Scientist: How does a nanobody grip a site where greasy prolines and methionines lie beside positively charged arginines and an exposed stretch of backbone? Each calls for different chemistry. The target is an RND transporter from Pseudomonadaceae, possibly just one domain of it.

The target sequence is: MKKVMMFFVACALTATSAMADEHDAMTEGELRKIDQAGQRVTLRHGPIDNLKMPPMTMVFRVENAAELEGLTAGDKVRFRADKEGGNYIVTELEKAE

The starting nanobody is: EVQLVESGGGLVKPGGSLRLSCAASGFIFSDYAMAWFRQAPGKEREFVSAILSSGSTYYVDSVKGRFTISRDNAKNSLYLQMNSLRAEDTAVYYCAAYDPDAPGGPEENYWGQGTLVTVSS

Predicted complex (target, then binder):
């Protein structure tokens, strides 16, 4: 059950496009800070192509707080991000190996 | 006072080349990541290329193999060699400086005023 959490990180089980190849657009990063109560993370990340963004460190809001469980500062992660209403949002987040 | 001054823009035919320069002052140049962004008419400003203080370089896919970013820390200067230019490369090109390890976003960068590149027959 704890091992299944990696599958639940990709918990888009309902999306037909939740195939391995969709993660090709995922950004790599390092988790610098977790604000569980505020549902925010600070990520030192590589380029984010859909946001036209260079490698930098940014604070993102997290769409699904359950994805923060089991993460700690210093973890390598992969994520997807978008911009909504002037806010930078993490829409998918998973621990990287 | 931080200043970034771009130069080298101009009008060039498709397939041509230009070299952009950015002269920096007011900060310890070798400590900062440097980047080029561009903004085409009616479009949002977009990342083009970056070079970190480590020397690591990054490019958007549309310019890989055609553009080369470089820096000269002794001259406090950033460069962009642009080869095989295309009409879609037409934009105002901006020099930017930032600390990649400090929390922020592109709006927190130091920005130059831009230099216009027009690629047209």
């Amino acid at each position: 059950m704890k091992k299944v959490m990696m599958f639940f990180v990709a918990c888009a089980l309902t999306a037909t496009s939740a195939m391995a190849d969709e993660h090709d657009a995922m950004t790599e990063g390092e988790l610098r800070k977790i604000d569980q109560a505020g549902q925010r993370v600070t990520l030192r990340h590589g380029p984010i192509d859909n946001l036209k963004m260079p490698p930098m460190t940014m604070v993102f809001r997290v769409e699904n707080a359950a994805e923060l469980e089991g993460l700690t500062a210093g973890d390598k992660v992969r994520f997807r991000a978008d911009k909504e209403g002037g806010n930078y949002i993490v829409t998918e987040l998973e621990k990287a190996e | 006072e931080v200043q970034l001054v771009e130069s080298g823009g101009g009008l060039v035919k498709p397939g041509g080349s230009l070299r952009l320069s950015c002269a920096a002052s007011g900060f310890i140049f070798s400590d900062y990541a440097m980047a080029w962004f561009r903004q085409a008419p009616g479009k949002e400003r977009e990342f083009v290329s970056a070079i970190l203080s480590s020397g690591s370089t990054y490019y958007v896919d549309s310019v890989k193999g055609r553009f080369t970013i470089s820096r000269d820390n002794a001259k406090n200067s950033l460069y962009l060699q642009m080869n095989s230019l295309r009409a879609e490369d037409t934009a105002v090109y901006y020099c930017a400086a930032y600390d990649p390890d400090a929390p922020g976003g592109p709006e927190e960068n130091y920005w130059g005023q831009g230099t216009l590149v027009t690629v047209s027959s």

Colleague: The structures here are computed, and every effect on binding comes from a calculated assessment of the interface rather than from an experiment. Residues are numbered sequentially along each chain, not by an antibody scheme.

In the starting model, the binder's framework residues F37, E46 and F47 meet the target loop from K52 to P54. CDR2 lies against target P47 and P55, while CDR3 reaches the strand residues around T57 and the arginines R32 and R44.

Scientist: What does I28->T do in the binder's CDR1?

Colleague: Predicted binding is essentially unchanged. Neither isoleucine nor the smaller, polar threonine keeps a steady contact with the target. Elsewhere, binder P106 stops packing against target M53, at no apparent cost. The starting design remains the current lead.

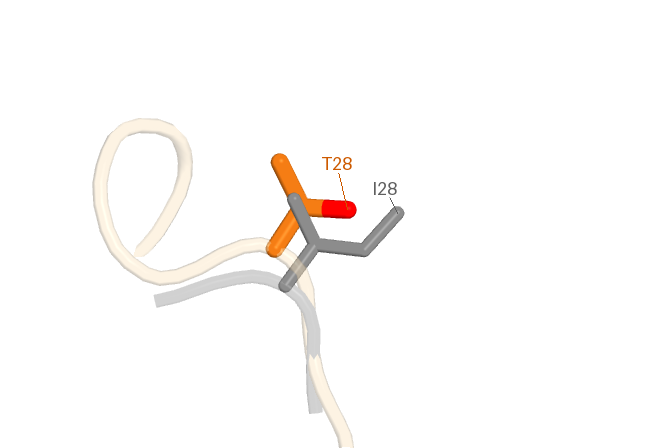
I28->T has no target residue near enough to draw; close-ups show the old side chain in gray, the new one in orange and target residues in blue. These views use one predicted model apiece and draw its polar contacts as dashes; the description keeps to bonds found in a majority of the models.

Scientist: And P100->G, in CDR3?

Colleague: That greatly reduces predicted binding. The backbone of binder P100 hydrogen-bonds to target R44 and T57, whereas the glycine candidate cannot be placed reliably on the target. Glycine could offer the same carbonyl, so the likely loss is proline's rigidity, which would hold that group in position.

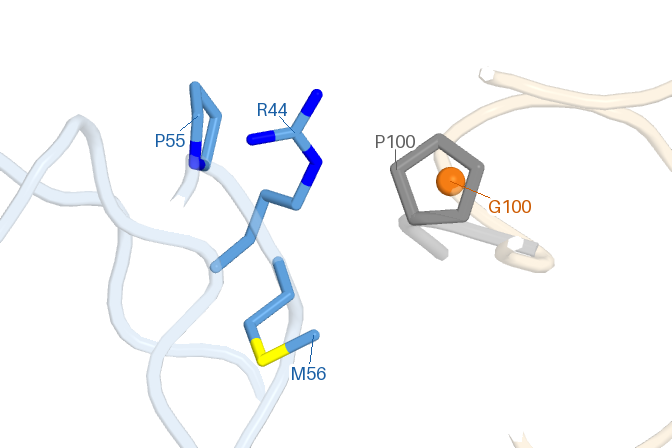
P100->G is overlaid on the earlier design's pose, with target R44, P55 and M56.

Scientist: How does D101->N + G105->N + P106->L fare in the same loop?

Colleague: Predicted binding is reduced. Binder D101 forms salt bridges with target R32 and R44, but neutral asparagine keeps no steady contact. The binder sits differently, with a backbone hydrogen bond between its N105 and target R32. L106 only grazes that arginine, where P106 packs against target M53 and M56. Losing the charge is a plausible cause, though the three mutations cannot be separated.

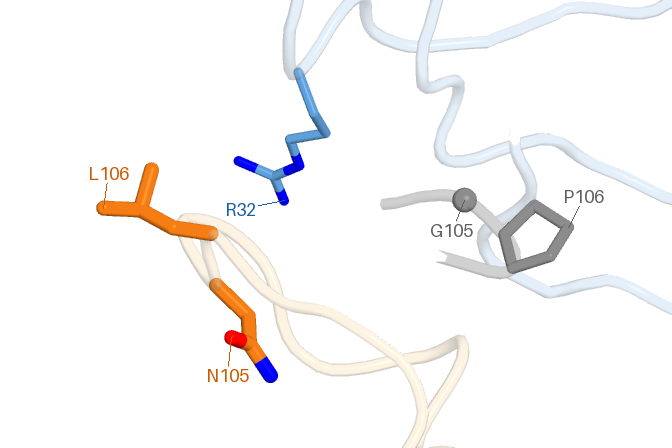
P106->L and G105->N appear with target R32, the earlier binder overlaid on the candidate's pose.

Scientist: What about P103->H + G105->Y + E107->W, also in CDR3?

Colleague: This candidate has reduced predicted binding. In the current lead, P103 rests on target T42 and T57, G105 brushes target M56 and M58, and E107 brushes target Y88. The candidate docks another way, with neither H103 nor Y105 holding a contact. Binder W107 gains packing on target R44 and a backbone hydrogen bond to T57, but these apparently do not make up for the original arrangement.

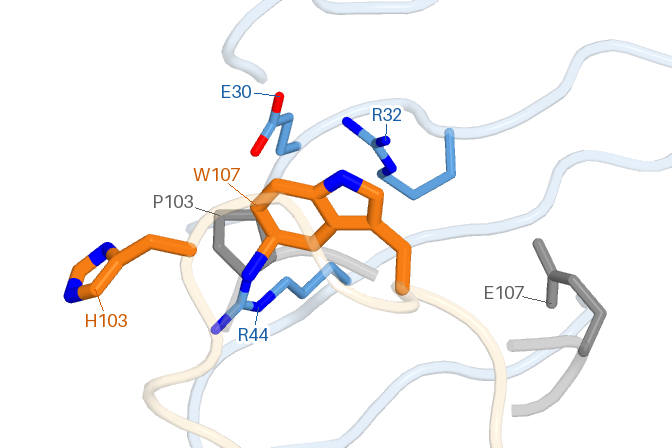
E107->W and P103->H appear with target E30, R32 and R44, the earlier binder overlaid on the candidate's pose.

Scientist: What happens with Y58->H + G104->A + G105->N, spanning CDR2 and CDR3?

Colleague: Together they reduce predicted binding. The pose changes, and binder position 58 moves from target P47 and P55 to P54. The main-chain hydrogen bond between binder G104 and target T57 disappears, leaving A104 and N105 just touching target R32. Any of the three mutations might drive that shift.

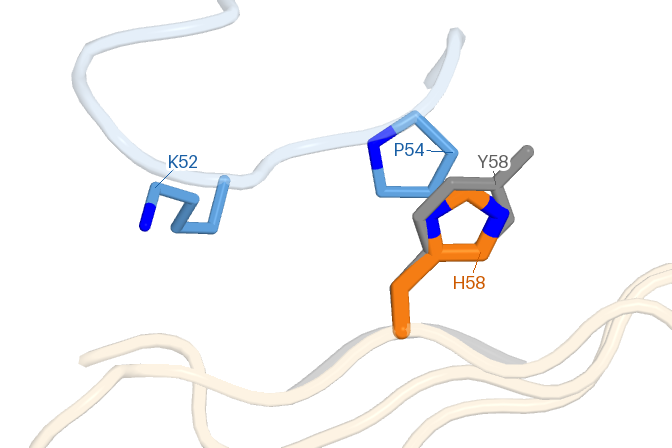
Y58->H appears with target K52 and P54, the earlier binder overlaid on the candidate's pose.

Scientist: And Y58->F + Y98->V + P106->D, in those same loops?

Colleague: Predicted binding is again reduced. In an altered pose, binder F58 lies on target P54. Y98 normally covers target P54, P55 and M56, but the smaller valine packs against M58 instead. D106 merely skims target V59. A charged side chain seems a poor replacement for a proline lying on methionines, though this combination does not isolate it.

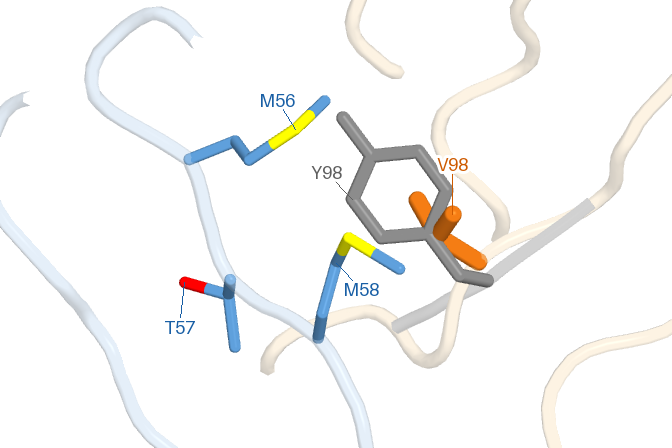
Y98->V appears with target M56, T57 and M58, the earlier binder overlaid on the candidate's pose.

Scientist: What does Y98->S do by itself?

Colleague: It sharply reduces predicted binding, and no dependable pose emerges. Binder Y98 does two jobs, packing across target P54 to M56 and hydrogen-bonding to the backbone of P55. Serine retains a hydroxyl, but it lacks the ring and is probably too short to reach the same partner.

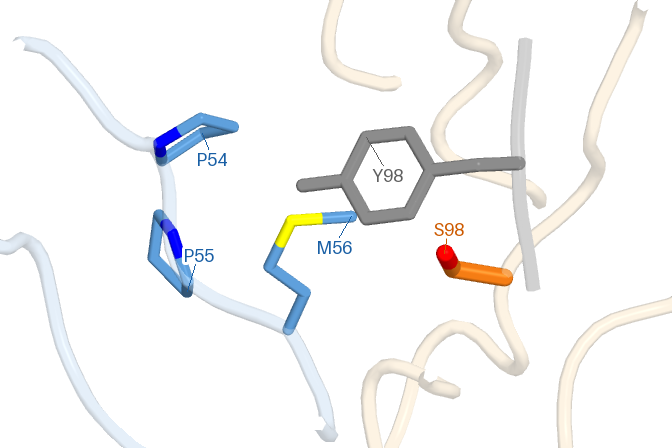
Y98->S is shown with target P54, P55 and M56.

Scientist: How about P103->T alone, in CDR3?

Colleague: The result is reduced predicted binding. Proline packs against target T42 and T57, while threonine makes only glancing contact with those two and V59. Binder P106 also loses target M53, but that happens harmlessly with I28->T. The looser fit at position 103, or a more flexible loop, is therefore the likelier explanation.

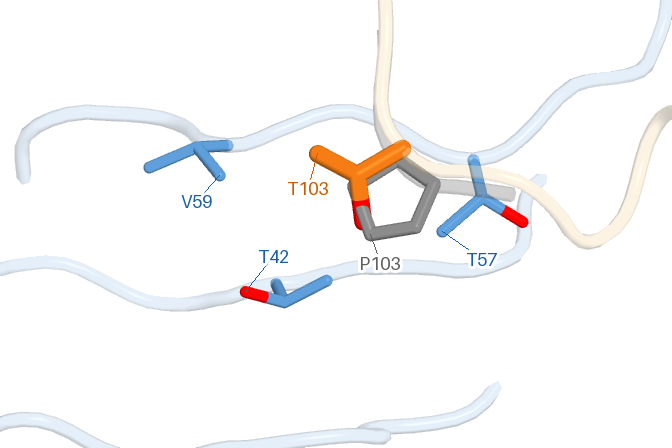
P103->T is shown with target T42, T57 and V59.

Scientist: What comes of L52->H, in CDR2?

Colleague: Predicted binding is greatly reduced, with no trustworthy placement for the candidate. Binder L52 only grazes target R44, so the contacts do not explain so large an effect.

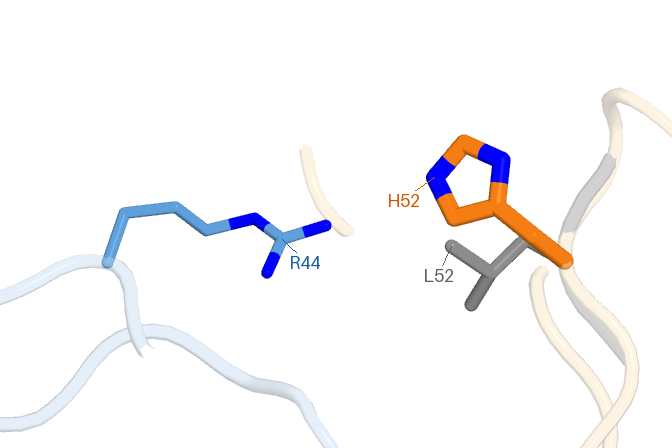
L52->H is overlaid on the earlier design's pose, with target R44.

Scientist: And Y58->N + P106->A + N109->Q, across CDR2 and CDR3?

Colleague: There is a large reduction in predicted binding. The mutations replace binder Y58 against target P47 and P55, P106 against target M53 and M56, and N109 at the edge of target M56. The resulting pose is too uncertain to assign new contacts, and the combination alone cannot say which mutation matters.

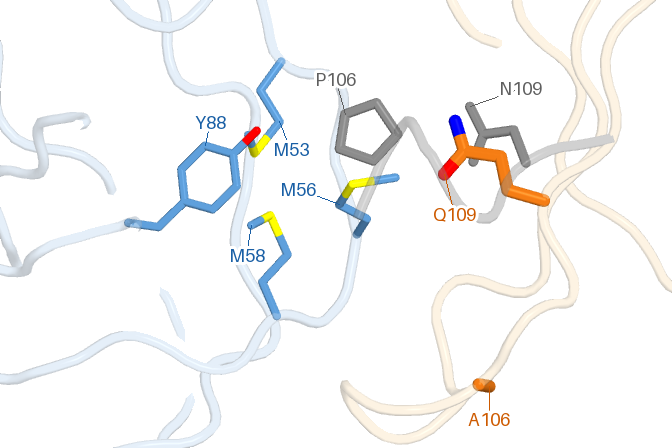
P106->A and N109->Q are overlaid on the earlier design's pose, with target M53, M56, M58 and Y88.

Scientist: What does Y58->N do without the other two?

Colleague: It too greatly reduces predicted binding and leaves no reliable pose, so it could account for the preceding result by itself. Aromatic rings pack well against proline rings, and small, polar asparagine probably cannot replace the surface that tyrosine presents to target P47 and P55. The starting design is still the current lead.

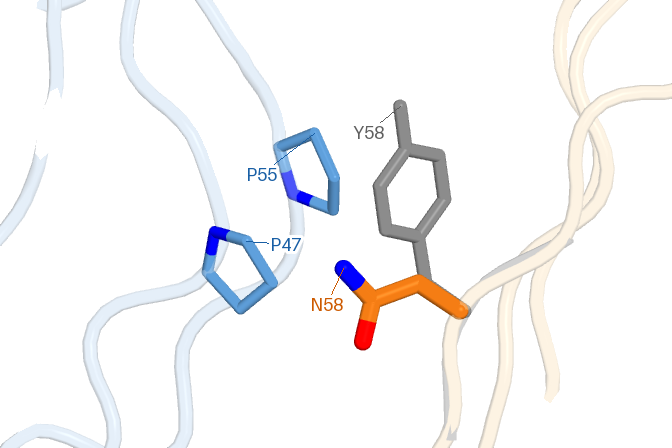
Y58->N is overlaid on the earlier design's pose, with target P47 and P55.

Scientist: How does N109->F fare, in CDR3?

Colleague: Predicted binding is greatly improved, and this candidate becomes the current lead. Asparagine scarcely reaches target M56, whereas phenylalanine packs against both P54 and M56. The gain probably comes from covering more of the nonpolar patch that binder Y98 also contacts. F109 is carried forward.

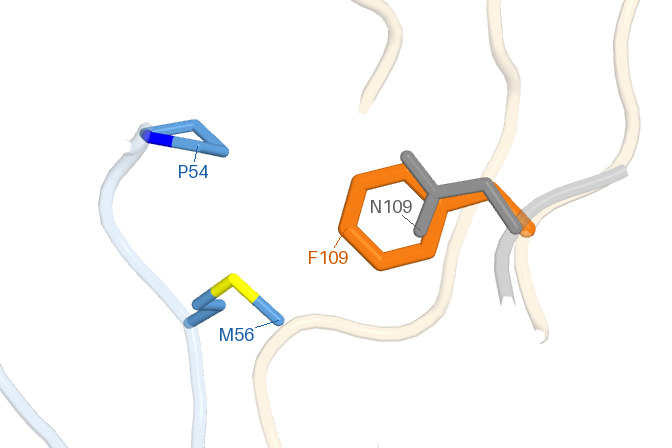
N109->F is shown with target P54 and M56.

Scientist: On that background, what does A102->Q + G104->W + P106->K do in CDR3?

Colleague: It leaves predicted binding far reduced from the current lead. The binder changes pose, and position 102 trades a light touch on target T57 for one on R44. W104 lacks glycine's main-chain hydrogen bond to target T57 and only skims E30, R32 and G74. K106 loses the faint contact that P106 now has with target M56. Three larger side chains may be more than this loop can fit against the strand.

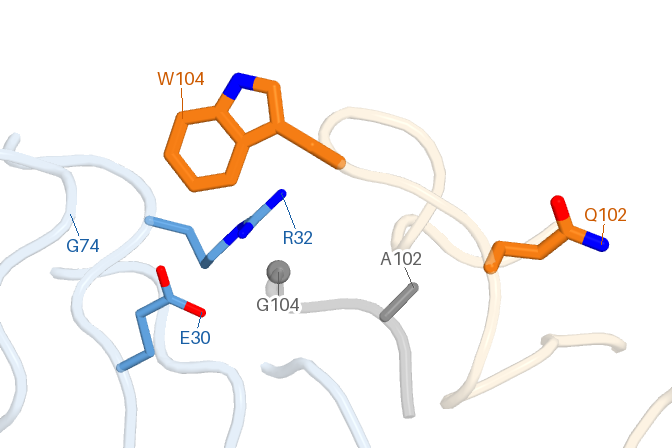
G104->W and A102->Q appear with target E30, R32 and G74, the earlier binder overlaid on the candidate's pose.

Scientist: What about P103->R + G104->Y + F109->M?

Colleague: Predicted binding is strongly reduced. With the binder repositioned, R103 and Y104 make no lasting contacts, so the packing on target T42 and T57 and position 104's hydrogen bond are gone. M109 just brushes target T57 instead of covering P54 and M56. Several useful contacts vanish together, and no single mutation can take the blame.

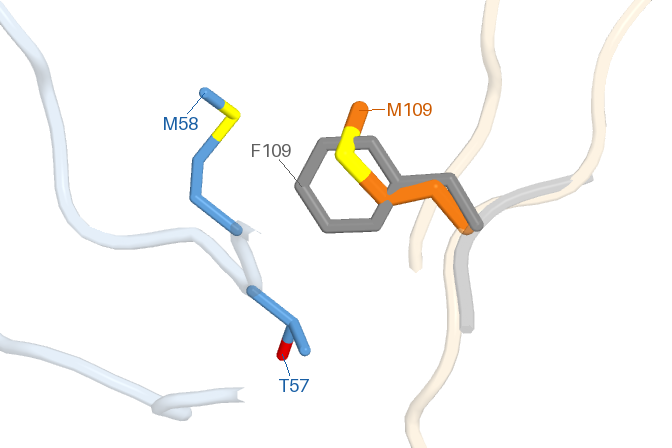
F109->M appears with target T57 and M58, the earlier binder overlaid on the candidate's pose.

Scientist: And Y98->M on its own?

Colleague: That greatly reduces predicted binding, and the model settles on no convincing pose. In the current lead, Y98 packs against target P54 and M56 and hydrogen-bonds to the P55 backbone. Methionine is nonpolar but has neither ring nor hydroxyl. Taken with serine, this suggests that the position needs tyrosine's combination of shape and polar reach, even with F109 present.

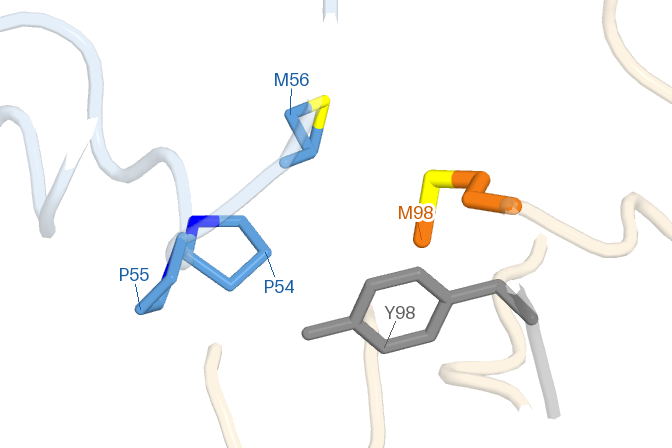
Y98->M is shown with target P54, P55 and M56.

Scientist: What happens with A102->S + G104->S + G105->D, in CDR3?

Colleague: These improve predicted binding, making this candidate the current lead. Binder S102 still lightly touches target T57, and S104 preserves the main-chain hydrogen bond to it. D105 grazes target M58 as well as M56. Such similar contacts do not explain the gain. Replacing two glycines may steady the loop, but that is an inference, and the credit belongs to the set.

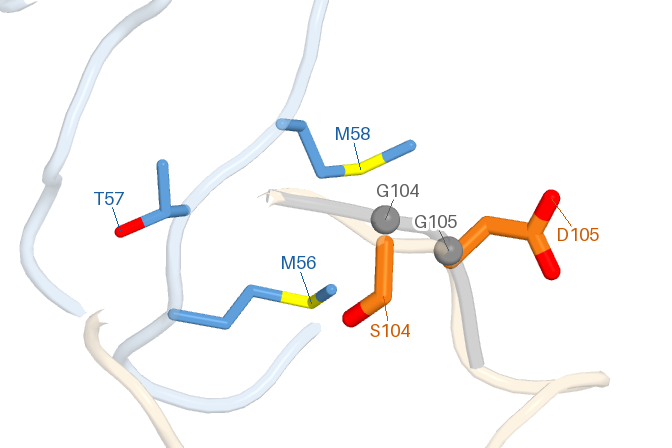
G104->S and G105->D are shown with target M56, T57 and M58.

Scientist: Which design is best overall?

Colleague: The one carrying A102->S + G104->S + G105->D + N109->F. Its predicted binding is greatly improved over the start, and its interface is modelled with confidence.

Its sequence is: EVQLVESGGGLVKPGGSLRLSCAASGFIFSDYAMAWFRQAPGKEREFVSAILSSGSTYYVDSVKGRFTISRDNAKNSLYLQMNSLRAEDTAVYYCAAYDPDSPSDPEEFYWGQGTLVTVSS

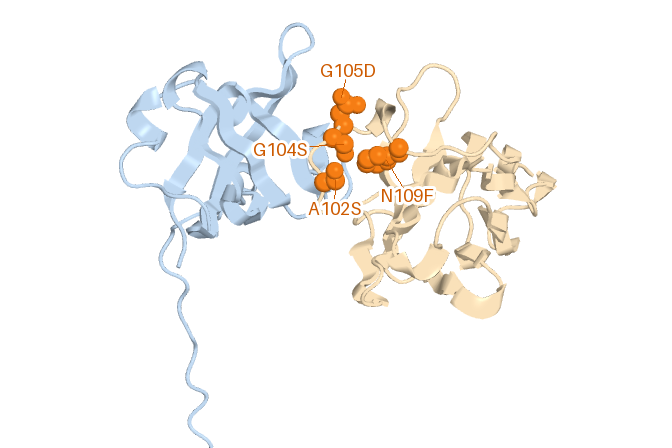
The whole final complex shows the target in pale blue and the binder in pale orange, with side chains that differ from the start as orange spheres.

Scientist: So what does this target want from a binder?

Colleague: The predictions favor aromatic cover for its prolines and methionines. Binder Y58 lies on target P47 and P55, while Y98 and F109 share P54 and M56, with Y98 also hydrogen-bonding to the P55 backbone. Framework F37 and F47 add packing on the target loop, although no candidate tests them.

Along the target strands, they favor a CDR3 with prolines at 100 and 103, and with positions 100 and 104 pairing their backbones with target T57. Small polar residues at 102, 104 and 105 are favored as a group. An acidic side chain at 101 complements target R32 and R44, though its contribution is never isolated.

They argue against replacing those two prolines or the tyrosines at 58 and 98, putting histidine at 52, or loading positions 102 to 107 with several bulky side chains. The clearest predicted gain comes from turning a marginal polar contact into aromatic packing while keeping the backbone hydrogen bonds intact.